The binder covered a mostly helical surface of a Mor transcription activator domain-containing protein. Leucines, isoleucines and alanines made up much of this surface, with polar and charged side chains around its edges. All structures and outcomes described here were computed, and none was tested in the laboratory.

Target sequence: MEEKLQSLADKIARNKPLNVDEAASVAAILQILAQGFDPRPYFTPERDHAFPRVAADIVLYARIERARTHSTQAKALEITANQAGISITTAKRVYERVRNTYFQEK

Starting binder sequence: MSIEEFYNKLGSSPLGEIIKVGIEIARKLAKKPDKELRAEFLEFLEKLSEGPSTPEEQKELMEMAEEILRKLN

Predicted starting complex, target first:
Amino acid sequence: MEEKLQSLADKIARNKPLNVDEAASVAAILQILAQGFDPRPYFTPERDHAFPRVAADIVLYARIERARTHSTQAKALEITANQAGISITTAKRVYERVRNTYFQEK
Amino acid sequence: MSIEEFYNKLGSSPLGEIIKVGIEIARKLAKKPDKELRAEFLEFLEKLSEGPSTPEEQKELMEMAEEILRKLN
């Protein structure tokens, strides 16, 4: 995981284009930091094969939270699920997992 | 690698500066939650996740980040 952060930093320092997975990873790092957490444990060897999914899940969570500023949670899940091309059930599962695993304030 | 080391390794490239400001915003939001500015930051993160590849996209994103940081200071 340390190698992944270093690889991202090297690529960013050279101003090279980030692919979708790399860009999502950077956004996830920033979101985790904004919640007051250390992003490094989320990119461990045990989760290395799931790293793109973790980043995508956190981005999906952020989209749902943005929609919640204007609607209920149920409506935000529906809107975001439709936009992402996934079921509402899947969006809800991801949302709750990310919140409970990474963003619980206690 | 610490997050401070990551920050320092981003260099002075356009993308590096954008992400450095993003880290600064994130740290401030962690200490002082602000629902409106958090929503603006989430919009910034959505655009960042699309992979800004052109100088124009990078300039727009940098302006967005600096405006959010200004409101937090």

At the start, the binder's N-terminal region lay along target L5, A9 and I12, its second helix crossed target V26, L30, L33 and A34, and its third reached target A62, R63 and R66. Each trial mutated the incumbent, the best binder so far, and was compared with it.

Trial 1, L45F, made no appreciable difference to the prediction. In the third helix, the leucine had touched target A27, L30 and Q31. The phenylalanine traded L30 for target V59 and A62, while binder L48 took up L30. The ring apparently fitted without adding much, and the leucine stayed.

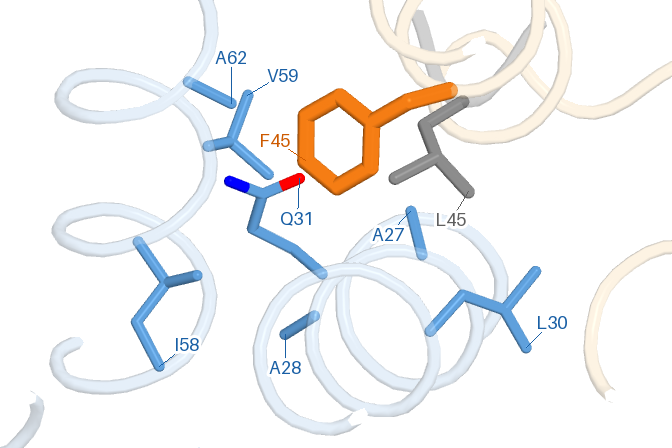
L45F near target A27, Q31, V59 and A62, with the old side chain gray, the new one orange and target residues blue. The close-ups each come from a single predicted structure, whose polar contacts are dashed; the description keeps to bonds found in a majority of the models.

In trial 2, L42R was neither favored nor disfavored. The third-helix leucine had rested against target A62 and E65, whereas the arginine only grazed target Q31. Binder E46 also lost its salt bridges to target R63 and R66, which suggests that those pairings contributed little. The mutation was not kept.

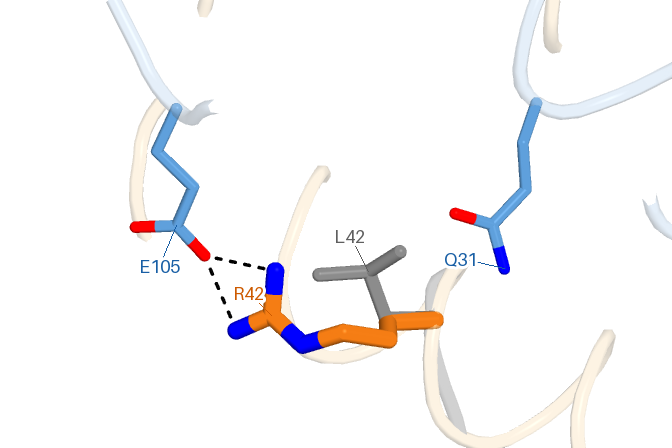
L42R with target Q31 and E105, the old binder overlaid on the new pose.

I3L, in trial 3, gave an equivalent predicted binder. Near the N-terminus, the isoleucine had touched target L33 and P39, and its isomer retained only L33. Moving the branch point brought no evident benefit, so the incumbent stood.

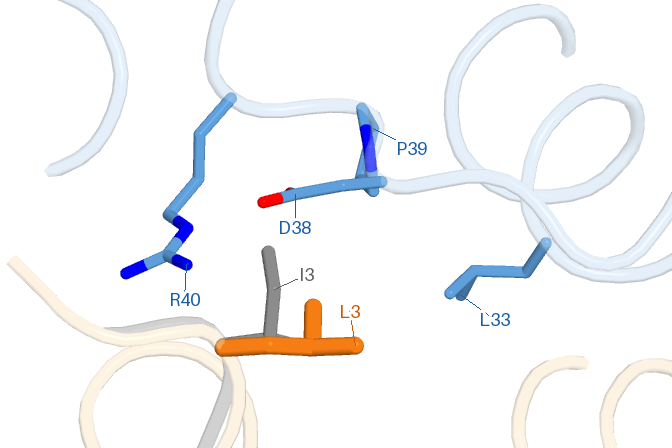
I3L beside target L33, D38, P39 and R40.

Trial 4 combined I23F+E46L and was favored by the calculation. In the second helix, F23 met target L30 and L33 as the isoleucine had, but with a larger nonpolar surface. In the third, L46 replaced the salt bridges to target R63 and R66 with close contact against both arginines and A62. Arginine's hydrocarbon stem can make a good partner for leucine, although this trial could not apportion the credit. Both mutations were carried forward.

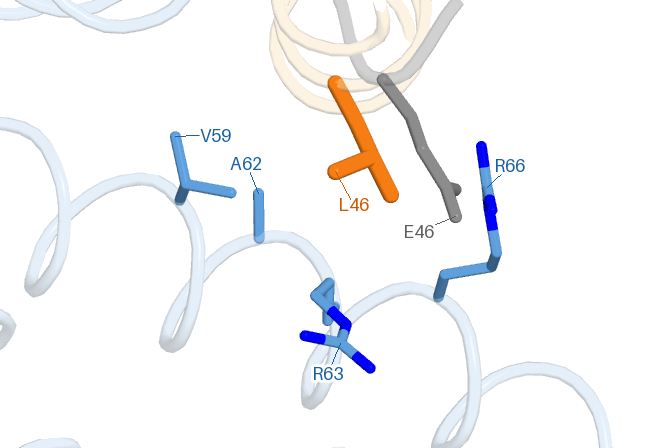
E46L among target V59, A62, R63 and R66.

Trial 5 tried L45F on the new incumbent, and the prediction hardly moved. The ring again gave up target L30, keeping A27 and Q31 and adding A28, I58, V59 and A62. Broader contact did not translate into an advantage, and L45 remained.

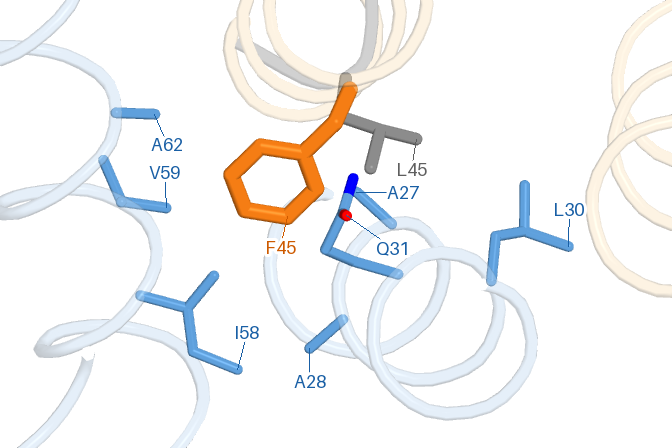
L45F surrounded by target A27, Q31, I58, V59 and A62.

The calculation strongly disfavored S13L+K47E in trial 6. Binder S13, in the loop before the second helix, had hydrogen-bonded to the backbone of target I12, which a leucine side chain cannot do. Third-helix K47 had sat near the like charge of target R66, where glutamate might have helped. The variant could not be placed reliably and was discarded. Losing the hydrogen bond was a plausible cause, but neither mutation was tested alone.

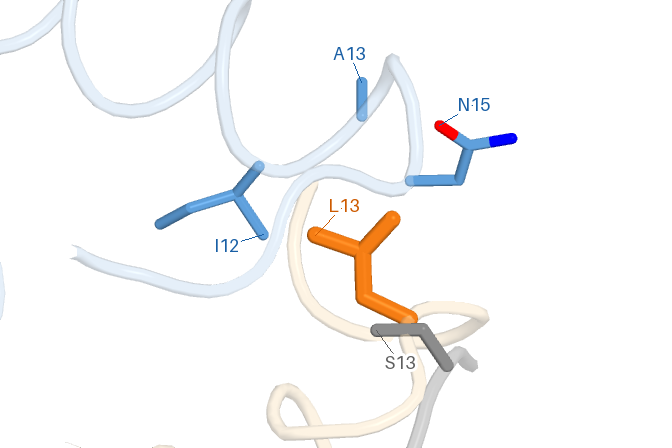
S13L next to target I12, A13 and N15.

With S49A, trial 7 came out level with the incumbent. The third-helix serine had skimmed target V20, A23, A24, A27 and V59, and the alanine settled against V59. Either small residue seemed acceptable, and serine was retained.

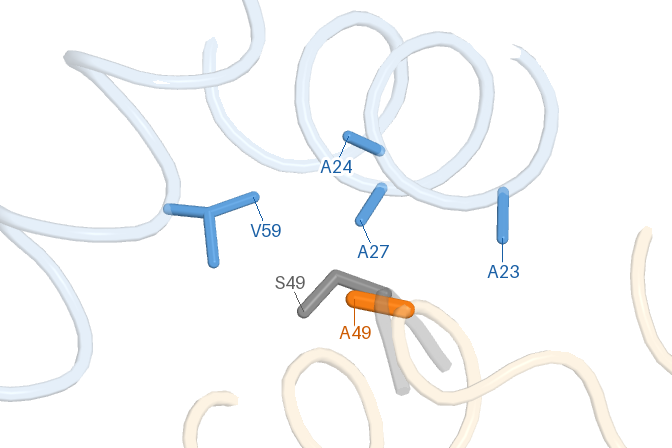
S49A facing target A23, A24, A27 and V59.

Trial 8, A26L, produced a much poorer predicted binder. The alanine in the second helix had nestled against target L33 and A34, and with leucine no dependable binding arrangement emerged. The helices probably approached too closely to admit a larger side chain, so alanine stayed.

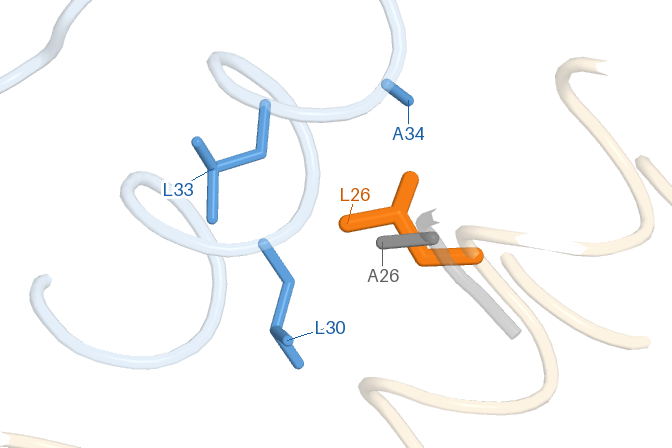
A26L at target L30, L33 and A34.

In trial 9, L46K was disfavored by the calculation and dropped. The leucine's contacts with target A62, R63 and R66 gave way to a glancing touch on target E65, and binder L42 and E43 lost contacts too. A positive charge was probably unwelcome beside the arginines, besides being a poor substitute for leucine's nonpolar tip.

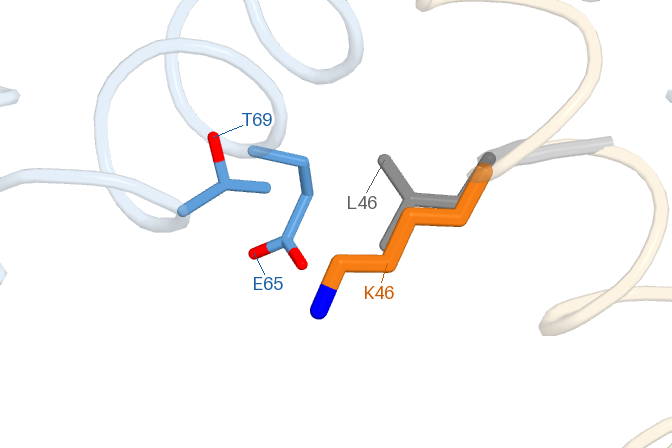
L46K with target E65 and T69, the old binder overlaid on the new pose.

L29I left the prediction essentially unchanged in trial 10. Both side chains, late in the second helix, merely brushed target A34. This peripheral position seemed indifferent to the swap, and the incumbent was kept.

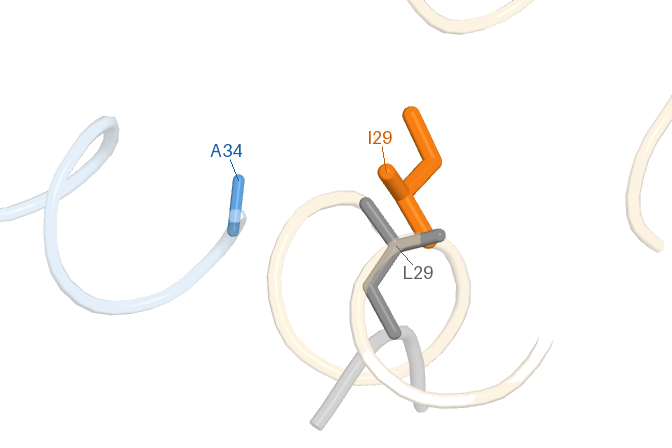
L29I near target A34.

Trial 11, G11V, was heavily disfavored and was set aside. The loop glycine had made only slight contact with target A13, and the valine found no lasting partner. Nearby contacts shifted, with binder L10 losing target A9 and binder I3 losing target L33 and R40. The loop may have needed a backbone shape that glycine adopts easily and valine resists.

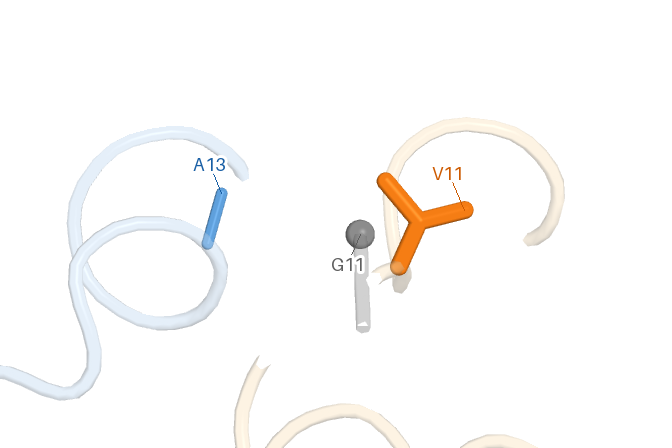
G11V beside target A13.

In trial 12, I3M gave a better predicted binder and became the incumbent. Methionine kept the isoleucine's contacts with target L33 and P39 but not R40, while binder K9 gained target Q6. These changes did not clearly explain the gain. Since leucine had made no difference here, a longer, unbranched chain may simply have fitted better.

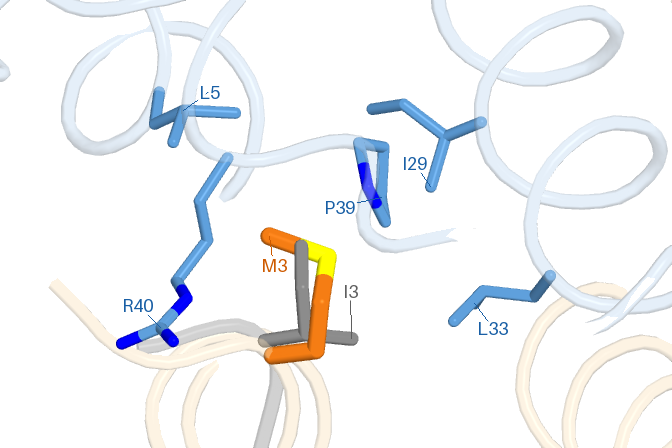
I3M among target L5, I29, L33, P39 and R40.

R38H, in trial 13, yielded a poorer predicted binder. The third-helix arginine had hydrogen-bonded to the backbone of target A34 and touched Q35. Histidine instead hydrogen-bonded to target Q31 and lay against Q31, A34 and F103. Its contacts gave no obvious reason for the decline, though arginine's reach or charge may have mattered. R38 was retained.

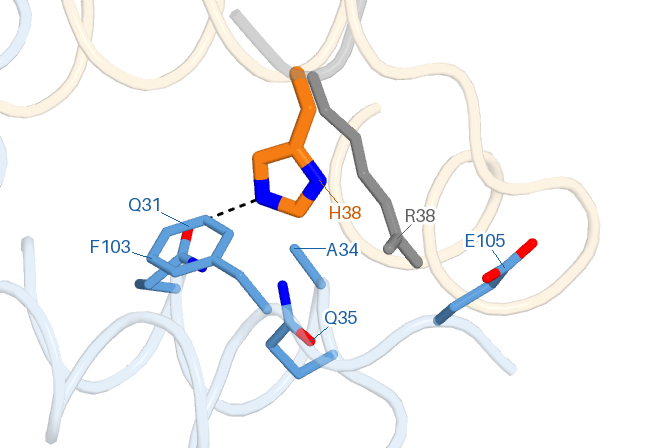
R38H with target Q31, A34, Q35 and F103.

The calculation favored F41K in trial 14. The third-helix phenylalanine had covered target L30 and A34, whereas the lysine hydrogen-bonded to target Q31. Binder R38 left the backbone of target A34, forming a hydrogen bond to target Y61 and a salt bridge with target E65. This edge of the interface apparently suited polar partners well enough to offset the lost nonpolar contact, and K41 was adopted.

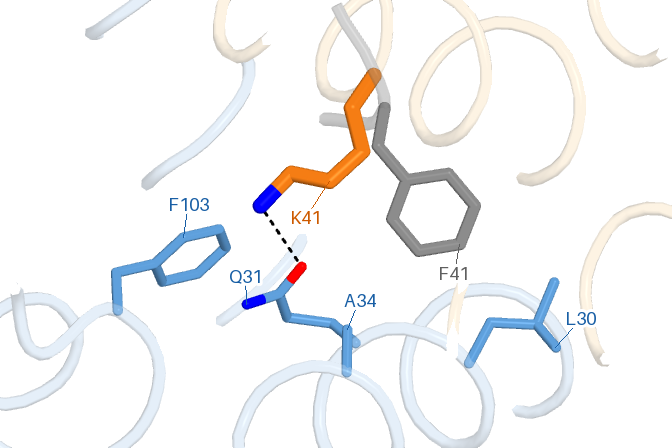
F41K near target L30, Q31, A34 and F103.

Trial 15 paired L46E+S49A and gave a far poorer predicted binder, which was not kept. The glutamate still touched target R63 and R66 and formed a salt bridge with R66, but it lost target A62. Position 49 met target V59 with either residue. Because S49A had been neutral on an earlier incumbent, L46E was the likelier cause. Together with the lysine result, this suggested that nonpolar contact served position 46 better than either charge.

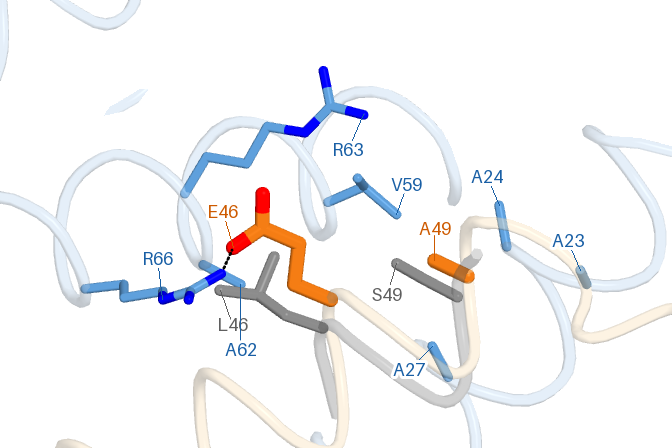
L46E+S49A with target A27, V59, A62, R63 and R66.

F6V+F44Y was sharply disfavored in trial 16. In the first helix, F6 had spanned target L5, L8 and A9, while third-helix F44 had only just reached target L30. The variant had no trustworthy placement on the target and was dropped. Valine may have left a gap, or the tyrosine hydroxyl may have been hard to accommodate, and the trial could not separate the two.

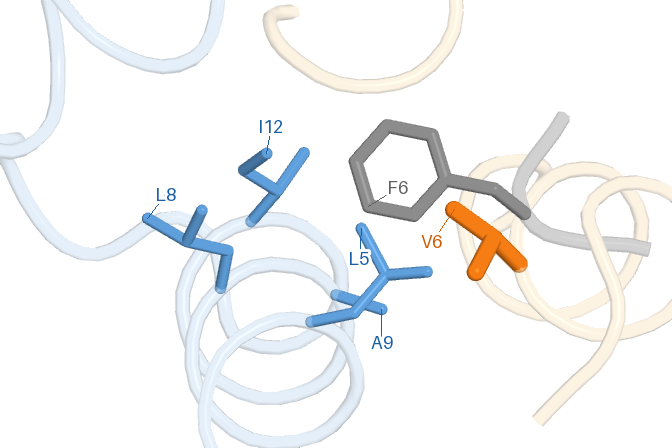
F6V against target L5, L8, A9 and I12.

Trial 17, M1S, was favored by the calculation and carried forward. The terminal methionine had touched target E2, L5 and Q6, with a backbone hydrogen bond to E2. Serine made no persistent contact, but binder S2 now hydrogen-bonded to target D38 and, through backbone, to target R40, and binder M3 reached target I29. Removing the bulky side chain probably let the terminus settle in a different place.

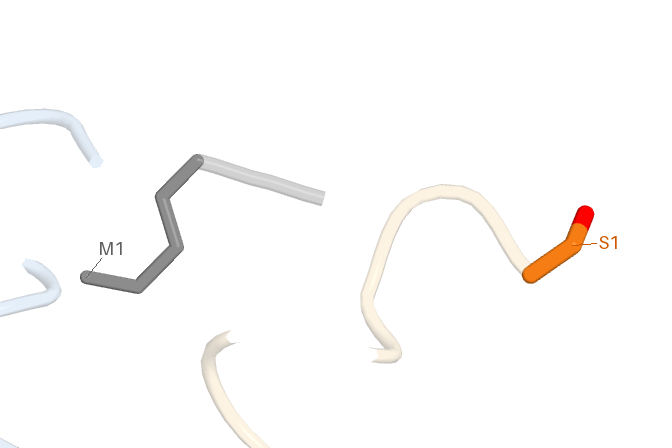
M1S with the old binder overlaid on the new pose and no target residue close enough to draw.

In trial 18, A26K gave a much poorer predicted binder and was discarded. The alanine's snug contact with target L33 and A34 gave way to a complex that could not be modelled with confidence. Leucine had fared similarly, so size was the likely common problem, with lysine also bringing a charge to a nonpolar patch.

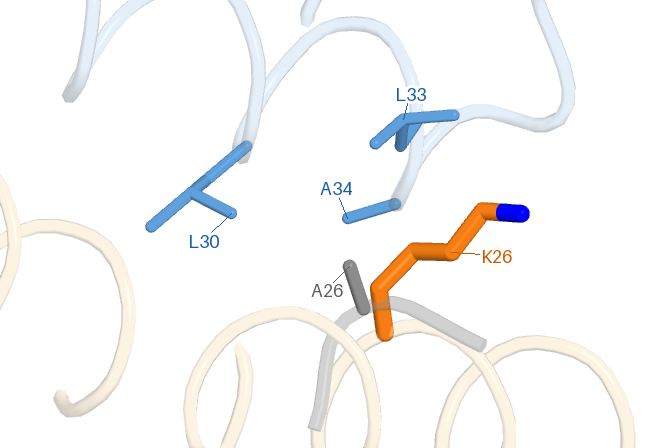
A26K at target L30, L33 and A34, the variant overlaid on the earlier design's pose.

The best design was the incumbent from trial 17, carrying M1S+I3M+I23F+F41K+E46L. It was a far better predicted binder than the starting design, and its interface was modelled with confidence.

Final binder sequence: SSMEEFYNKLGSSPLGEIIKVGFEIARKLAKKPDKELRAEKLEFLLKLSEGPSTPEEQKELMEMAEEILRKLN

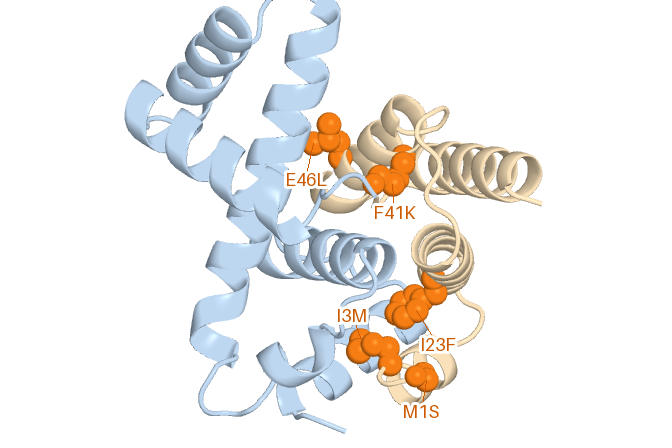
The final complex, with the target pale blue, the binder pale orange and the side chains that differ from the start as orange spheres.

Against this target, the predictions favor a nonpolar center with polar contacts at its edges. In the final model, binder F6, L10, L15 and I19 covered the surface running from target L5 past I12 to V26, and binder F23 lay on target L30 and L33, although none of these was shown individually to be essential. The calculation preferred methionine at binder position 3, against target L33 and P39, and a small serine at position 1. It also preferred alanine at 26, against target L33 and A34, and leucine at 46, against target A62, R63 and R66. Near target Q31, it favored long, positively charged side chains at binder positions 38 and 41.

The predictions argue against bulk at binder position 26, valine in place of G11, histidine at 38 and either charge at 46, even when a salt bridge can form. Binder S13 and F6 are worth preserving, though the evidence came only from paired mutations. Enlarging binder L45 or making conservative swaps at 29 and 49 brought no predicted gain.